Engineer: The target is the bifunctional protein PaaZ from Bacillales, possibly just one domain of it: MTMYFDDFAIGDEMISPRRTITESDVVQFTGLSGDFNALHIDEEFAKTTPYKTRVAHGLLSVSVVTGLQAMMGHVNDSTLGLLEINWRFKKGVVPGDTIHAKFVVKEMKETSKKDSGVLTRSVYVYNQRGELVSEGVIILLMQKKASSF

The starting binder is a nanobody: QVQLVESGGGSVQAGGSLRLSCAASGQTGSLYFMGWFRQAPGKEREGVAALSTGKDTTYYADSVKGRFTVSLDNAKNTVYLQMNSLKPEDTALYYCAAQVVYFSRPLKESYYSYWGQGTQVTVSA

Predicted starting complex, target first:
Amino acid sequence: MTMYFDDFAIGDEMISPRRTITESDVVQFTGLSGDFNALHIDEEFAKTTPYKTRVAHGLLSVSVVTGLQAMMGHVNDSTLGLLEINWRFKKGVVPGDTIHAKFVVKEMKETSKKDSGVLTRSVYVYNQRGELVSEGVIILLMQKKASSF
Amino acid sequence: QVQLVESGGGSVQAGGSLRLSCAASGQTGSLYFMGWFRQAPGKEREGVAALSTGKDTTYYADSVKGRFTVSLDNAKNTVYLQMNSLKPEDTALYYCAAQVVYFSRPLKESYYSYWGQGTQVTVSA
């Protein structure tokens, strides 16, 4: 069911489905972004790094997290805009890794027009081994439910 | 897509029992929670009971604890609500609901994606 701004409460937790990041994802994101850093595209170079293979772009993993949010479906029809993403990367993600995200409502602030609200959620991204690979904040401008009269 | 069909509603005198059933069909392997909600005339819909489909963890509203039991038959993809010691205050339209994601408040209706049509329970004094 669609969740509107006023359906959330501070401290609410949700956990996304899992998704495997593939070599194809990395190749496509390289082409889309233009980020051809050897870490992502040169397997012979990447073999010499601690990851021993090409690593996914940090921004690819963030874009995948927004996709996991969309797969949950709860804000797809109530989001008016993406306002802010703030992110820290802790571990690399390599092709074959499976990730999921936990979303925690940290802050809610109604706009001056009172027809919408700013929803701040902390986001924690885990791999298939339970390791925290990244974390951050996603801030959405959210529609309120139609007049609650 | 998941479809939910409730059955087992009816009329009963106070102190009696009823068992509600909710058959789930479609892509049921992705379900995380299944639960029961109710709406009495003139009231908002409220959570009654829920369970996690994989962990056998159950949740109950305070008003039904000790009287109602939620259970799951995985082989039939069917959730049950056994309602004992029924009171006139339990009179409501009872809905089955399901969701595919973890949520920390499983009795909150706004987080459920799939809903049945409802089945009426009437408890006479």

Where do they meet?

Analyst: At the target's N-terminal end, around M1, M3, D7 and the strand from D12 to I15, with M72 and H74 nearby. Numbering runs sequentially along each chain, without an antibody scheme. The binder works through CDR3. Its Y102 and S104 form backbone hydrogen bonds with target I15 and E13, and its R105 makes a salt bridge to D12. Binder V101 rests against target M72, F103 against M14, and Y111 against M3 and M14. All structures here are computed, and every outcome comes from comparing predicted interfaces rather than from measurement.

Engineer: Do S104K and E109M, both in CDR3, push affinity up or down?

Analyst: Sharply down, in the prediction. Binder S104 lies against target E13 and hydrogen-bonds to its backbone, while E109 only grazes target M1. The variant has no reliable placement. Lysine may fit poorly where a small serine hugs the strand, but either swap could be responsible.

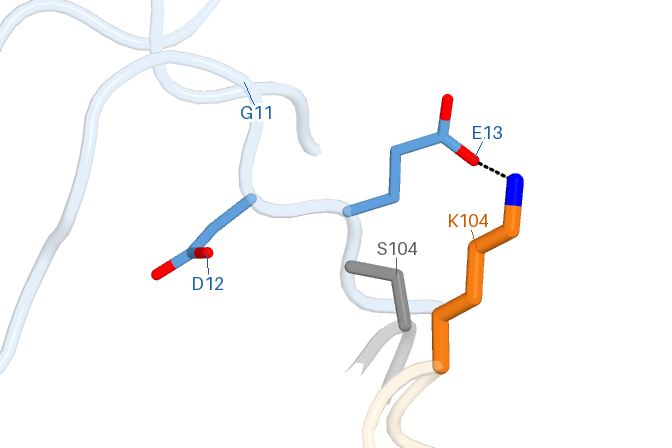
S104K beside target G11, D12 and E13, with the old side chain gray, the new one orange and target residues blue. Only one of the repeated predictions is pictured each time, with dashes for its possible hydrogen bonds; the text goes by what most predictions agree on, which may be fewer bonds.

Engineer: Does Y111F with S113N favour or disfavour binding?

Analyst: It favours predicted binding, and this variant becomes the parent. Losing the hydroxyl at binder 111 removes a hydrogen bond to target D12, but the ring keeps M3 and M14 and adds M72 and H74. Binder F103 and S110 also gain contact with target M3. N113 only brushes target M1, where serine bonded to the backbone. A purely nonpolar ring plausibly suits this methionine-rich patch, though the two swaps share the result.

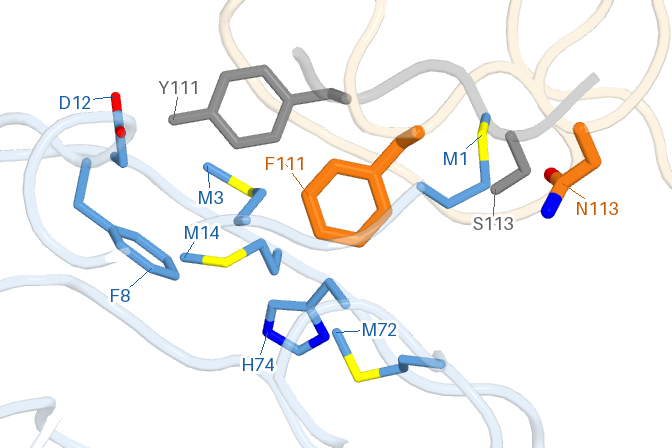
Y111F and S113N with target M1, M3, D12, M14, M72 and H74.

Engineer: After R105E and S110N, how well does it bind?

Analyst: Probably far less well, as the model cannot place it with confidence. In the parent, binder R105 pairs with target D12 and bonds to the backbone of D7, while S110 touches M3. Glutamate would face an acidic patch with a like charge, a likely penalty, although asparagine may contribute.

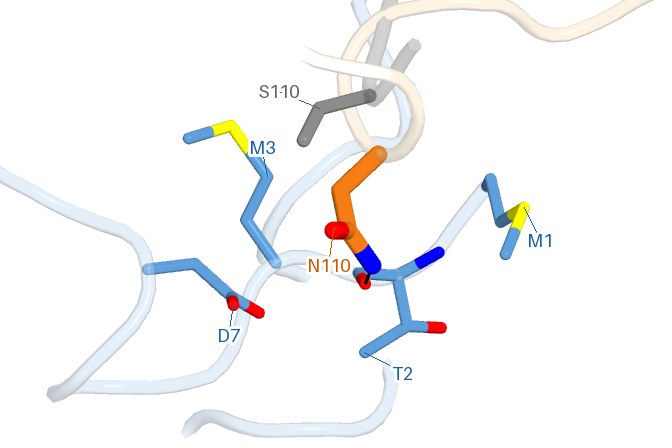
S110N near target M1, T2, M3 and D7.

Engineer: What about R105H with S110L, up or down?

Analyst: Predicted affinity falls steeply, and no dependable complex emerges. Histidine is shorter than arginine and mostly neutral, so it would struggle to keep the salt bridge to target D12. Any benefit from leucine beside target M3 is impossible to see here.

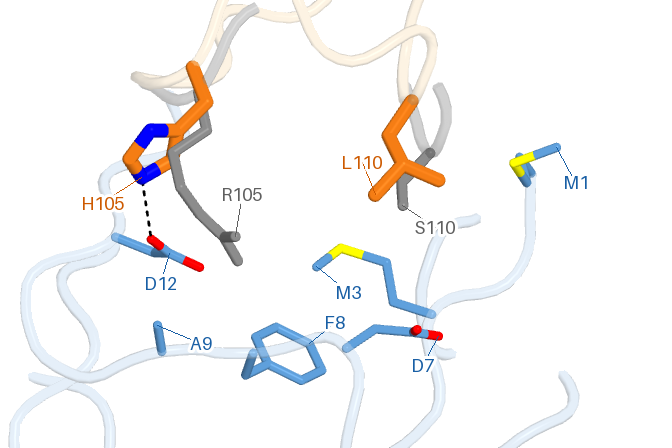
S110L and R105H near target M1, M3, D7 and D12.

Engineer: Do Y102L and S110A favour binding or disfavour it?

Analyst: They strongly disfavour it in the model. Binder L102 keeps the backbone bond and contact with target I15, but loses the tyrosine's contacts with E13 and M14. A110 only skims target M1 and M3. Binder F103 also loses M3, while K108 gains a bond to the backbone of target D7. The thinner packing suggests that backbone pairing alone is not enough.

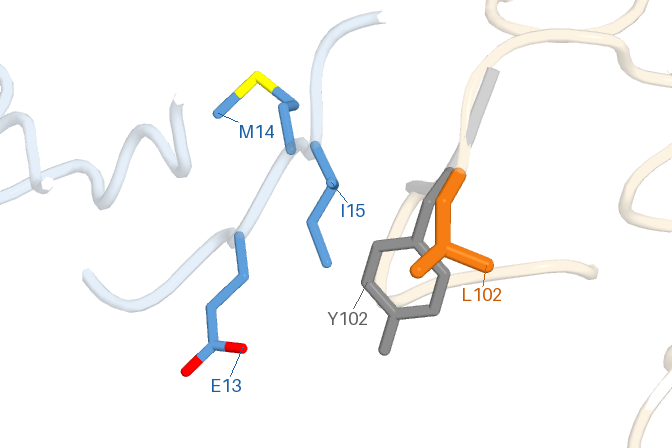
Y102L beside target E13, M14 and I15.

Engineer: How well does it bind with Y102E and F103V?

Analyst: Probably much worse than the parent, with no trustworthy binding geometry. Two aromatic rings go at once: binder Y102 spans target E13 to I15, and F103 covers M3, D12 and M14. Valine offers less surface, and glutamate may be repelled by target E13.

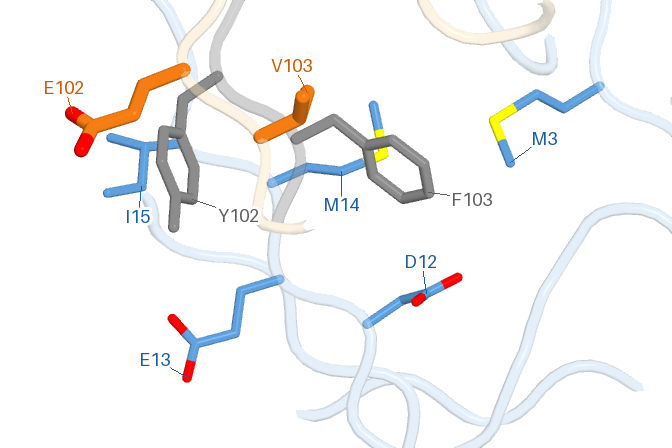
Y102E and F103V with target M3 and the strand from D12 to I15.

Engineer: And Y102T with F103Y, does affinity rise or fall?

Analyst: It is predicted to fall a long way, and the binder's position becomes uncertain. Threonine suits strands but cannot cover target E13 to I15 as a ring does. Tyrosine at binder 103 brings a hydroxyl toward a partly nonpolar surface. Their effects cannot be separated.

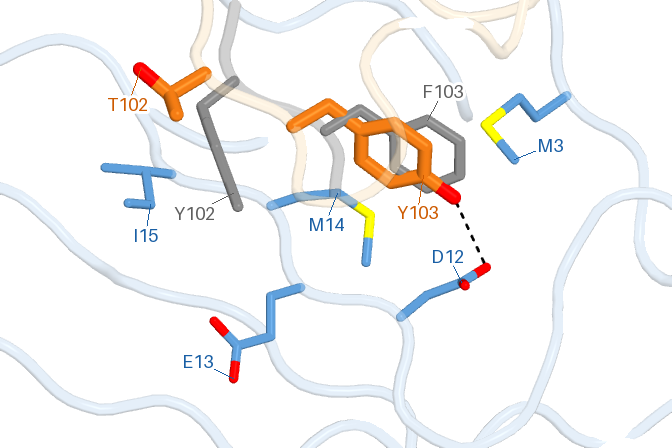
F103Y and Y102T near target M3, D12, E13, M14 and I15.

Engineer: Is S104R with S110D favourable or unfavourable?

Analyst: Very unfavourable for predicted binding, leaving no credible arrangement. Arginine might seem a match for target E13, but like lysine it lacks the small hydroxyl that can reach a nearby backbone. Aspartate at binder 110 also puts a charge beside target M3 and near acidic D7.

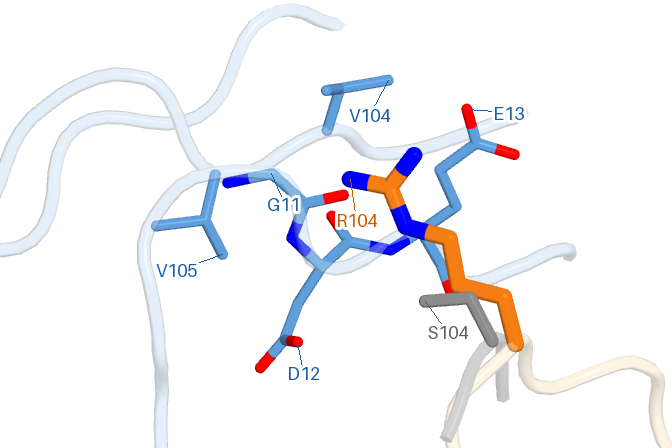
S104R near target G11, D12 and E13, with the variant laid onto the parent's pose.

Engineer: After F103Y and R105K, how well does it bind?

Analyst: Probably less well than before. Binder Y103 keeps the contacts with target M3, D12 and M14 and adds a hydrogen bond to D12. K105 keeps the salt bridge but loses the bond to the backbone of target D7. Arginine's broader head may matter for engaging both sites, or the added hydroxyl may cost more than it returns.

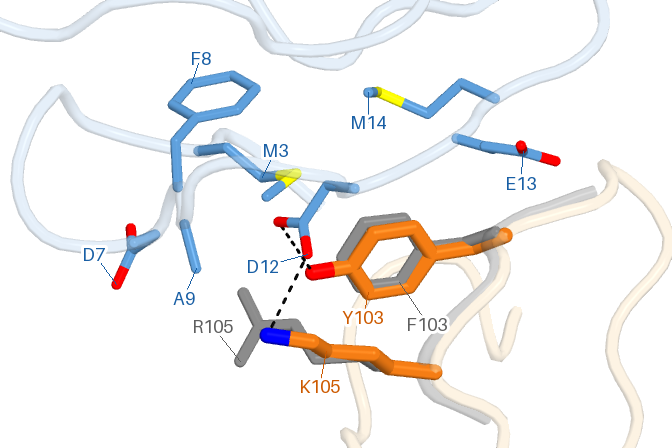
F103Y and R105K with target M3, D7, D12 and M14.

Engineer: Do Y102I and F111Y move affinity up or down?

Analyst: Far down, by prediction, with no convincing docked structure. Isoleucine is hydrophobic but lacks the flat face that binder Y102 lays along the target strand. Position 111 regains a hydroxyl near target M3 and M14. The starting design docks with that tyrosine, so I suspect the change at 102 more.

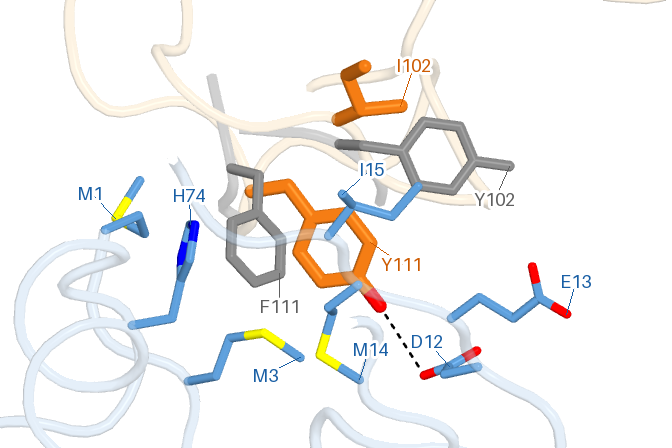
F111Y and Y102I near target M3, D12, E13, M14, I15 and H74.

Engineer: Does Y102E with F111Y favour or disfavour binding?

Analyst: It heavily disfavours modelled binding, and again the complex is unresolved. An acid replaces the ring beside target E13, while binder 111 becomes more polar. Every replacement of Y102 so far accompanies a large loss, which points to that ring, though always with a second swap present.

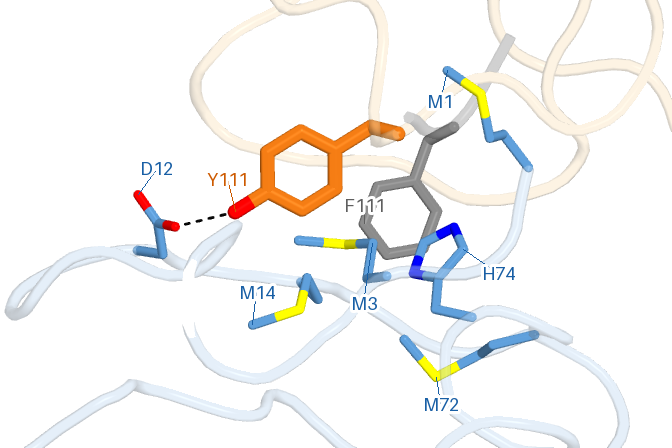
F111Y among target M1, M3, D12, M14, M72 and H74.

Engineer: With Y32E in CDR1 and S110F in CDR3, how well does it bind?

Analyst: Probably better than before, and this is the new parent. Serine at binder 110 touches only target M3, whereas phenylalanine lies against M1, M3 and D7 and makes a backbone hydrogen bond with M1. Binder Y32 has only a faint contact with target I15, and E32 has no lasting one. The ring covering the target's N-terminus is the likelier source of the gain, though it is not isolated.

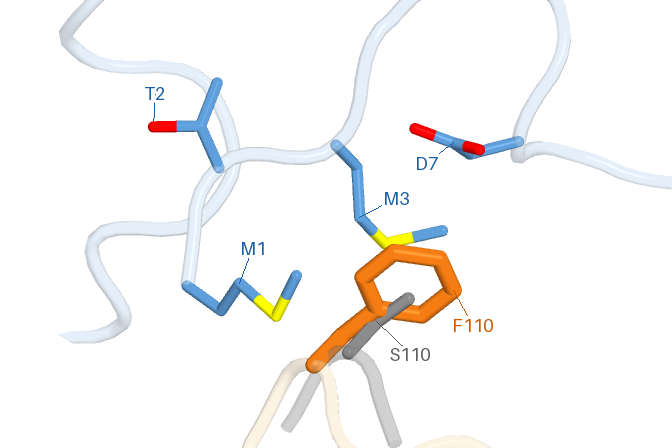
S110F beside target M1, T2, M3 and D7.

Engineer: Do G54A and T57K, in CDR2, push affinity up or down?

Analyst: Neither direction, the prediction suggests. These binder positions make no persistent contact with the target before or after, so the extra methyl and positive charge presumably have nothing to act on. The parent stays.

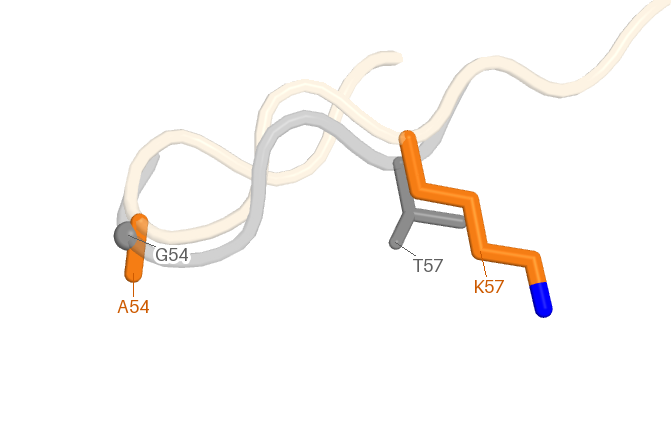
G54A and T57K, with no target residue close enough to draw.

Engineer: Does F33A with N113A favour or disfavour binding?

Analyst: It does neither in the model, so the swaps are not kept. Neither binder F33, in CDR1, nor N113 holds the target in this parent, and the alanines do not either. Elsewhere, binder F111 regains contact with target M72, which the current parent lacks, and F110 loses its backbone bond to M1. Those shifts may offset each other or simply matter little.

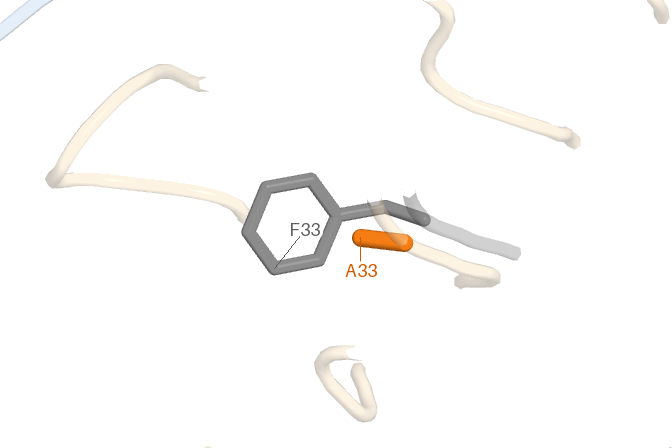
F33A, with no target residue near enough to be shown.

Engineer: After F103W and F111H, how well does it bind?

Analyst: Probably far less well. Binder W103 reaches the same target residues as phenylalanine, M3, D12 and M14. H111 keeps target H74 but loses both M3 and M14. That suggests a smaller, polar ring serves the methionines poorly, although tryptophan's bulk could also cost something.

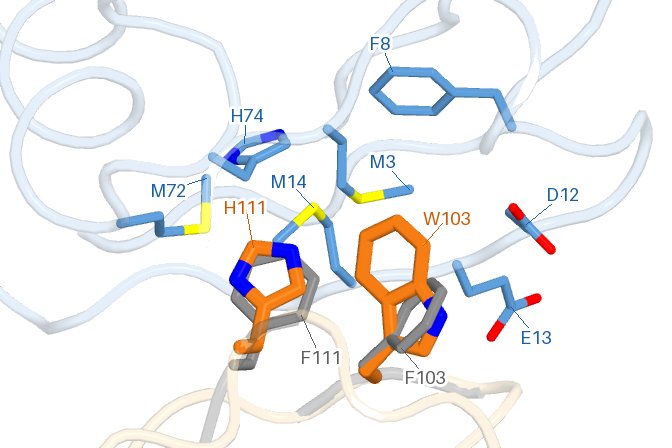
F103W and F111H with target M3, D12, M14, M72 and H74.

Engineer: Which way do S104Y and F111L take affinity?

Analyst: Steeply down, as computed, without a reliable fit to the target. Tyrosine puts another bulky side chain where binder S104 nestles against target E13. Leucine keeps binder 111 nonpolar but may not span target M3, M14 and H74. Either could explain the loss.

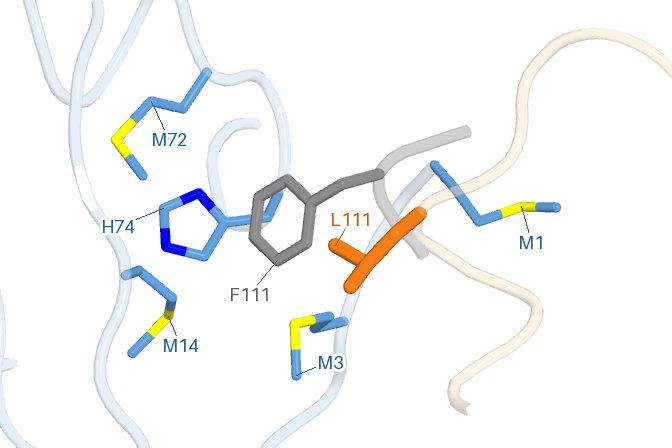
F111L near target M1, M3, M14, M72 and H74.

Engineer: Do F103V and F111A favour or disfavour binding?

Analyst: They markedly disfavour predicted binding. Binder V103 retains only target M14, and A111 gives up M3, M14 and H74 for a glancing contact with M1. Their neighbours loosen too: binder Y102 loses target E13, and F110 loses both its packing and its backbone bond with M1. The two rings appear to support the loop's wider grip.

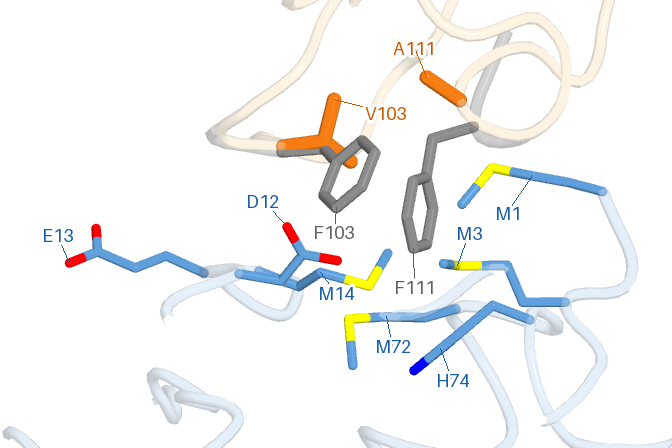
F103V and F111A with target M1, M3, E13, M14 and H74.

Engineer: How well does it bind after F103W and F111Y?

Analyst: Probably much less well, and the model settles on no clear complex. Both binder positions remain aromatic, but each becomes larger and gains a polar group. Since both phenylalanines lean on target M3 and M14, crowding is plausible, though there are no dependable contacts to confirm it.

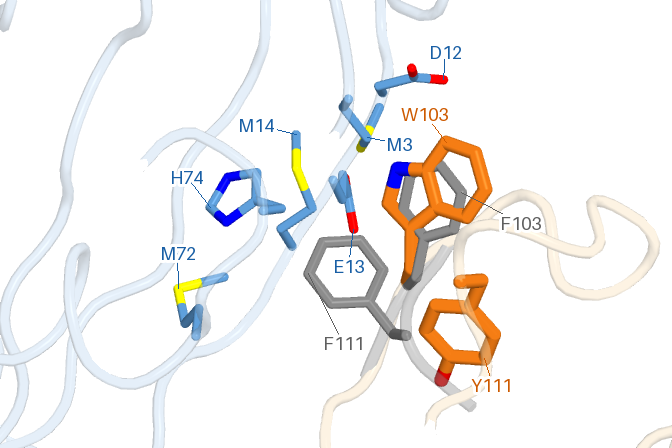
F103W and F111Y near target M3, D12, M14, M72 and H74.

Engineer: Which design comes out best overall?

Analyst: The one carrying Y32E, S110F, Y111F and S113N: QVQLVESGGGSVQAGGSLRLSCAASGQTGSLEFMGWFRQAPGKEREGVAALSTGKDTTYYADSVKGRFTVSLDNAKNTVYLQMNSLKPEDTALYYCAAQVVYFSRPLKEFFYNYWGQGTQVTVSA

It is predicted to bind far better than the start, with moderate confidence in the modelled interface.

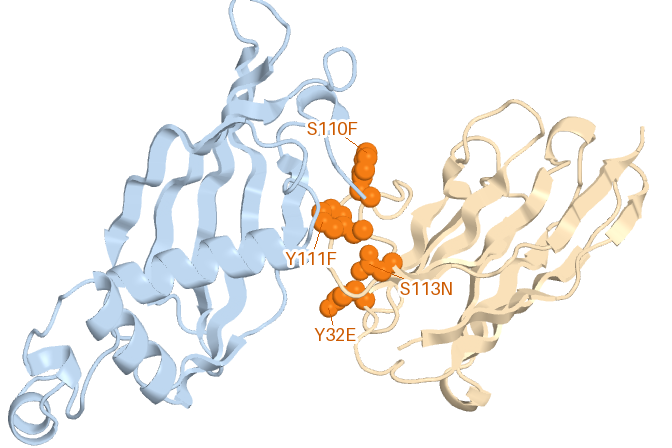
The whole final complex, with the target pale blue, the binder pale orange and side chains that differ from the start as orange spheres.

Engineer: So what does this target want from a binder?

Analyst: The predictions favour a CDR3 that pairs with the target strand and covers the neighbouring methionines. Binder Y102 and S104 supply backbone bonds to target I15 and E13, with an aromatic ring preferred at 102 and a small serine at 104. Arginine at binder 105 engages both target D12 and the backbone of D7. Phenylalanines at binder 103, 110 and 111 surround target M3 and between them reach M1, M14 and H74, while binder V101 meets target M72 and E109 meets M1.

The predictions argue against losing the ring at 102, adding bulk at 104, replacing the arginine at 105, or making 103 and 111 smaller, larger or more polar. Binder positions 33, 54 and 57 seem indifferent to the swaps tried. Because every variant changes two residues, these preferences are inferred from the pattern across them.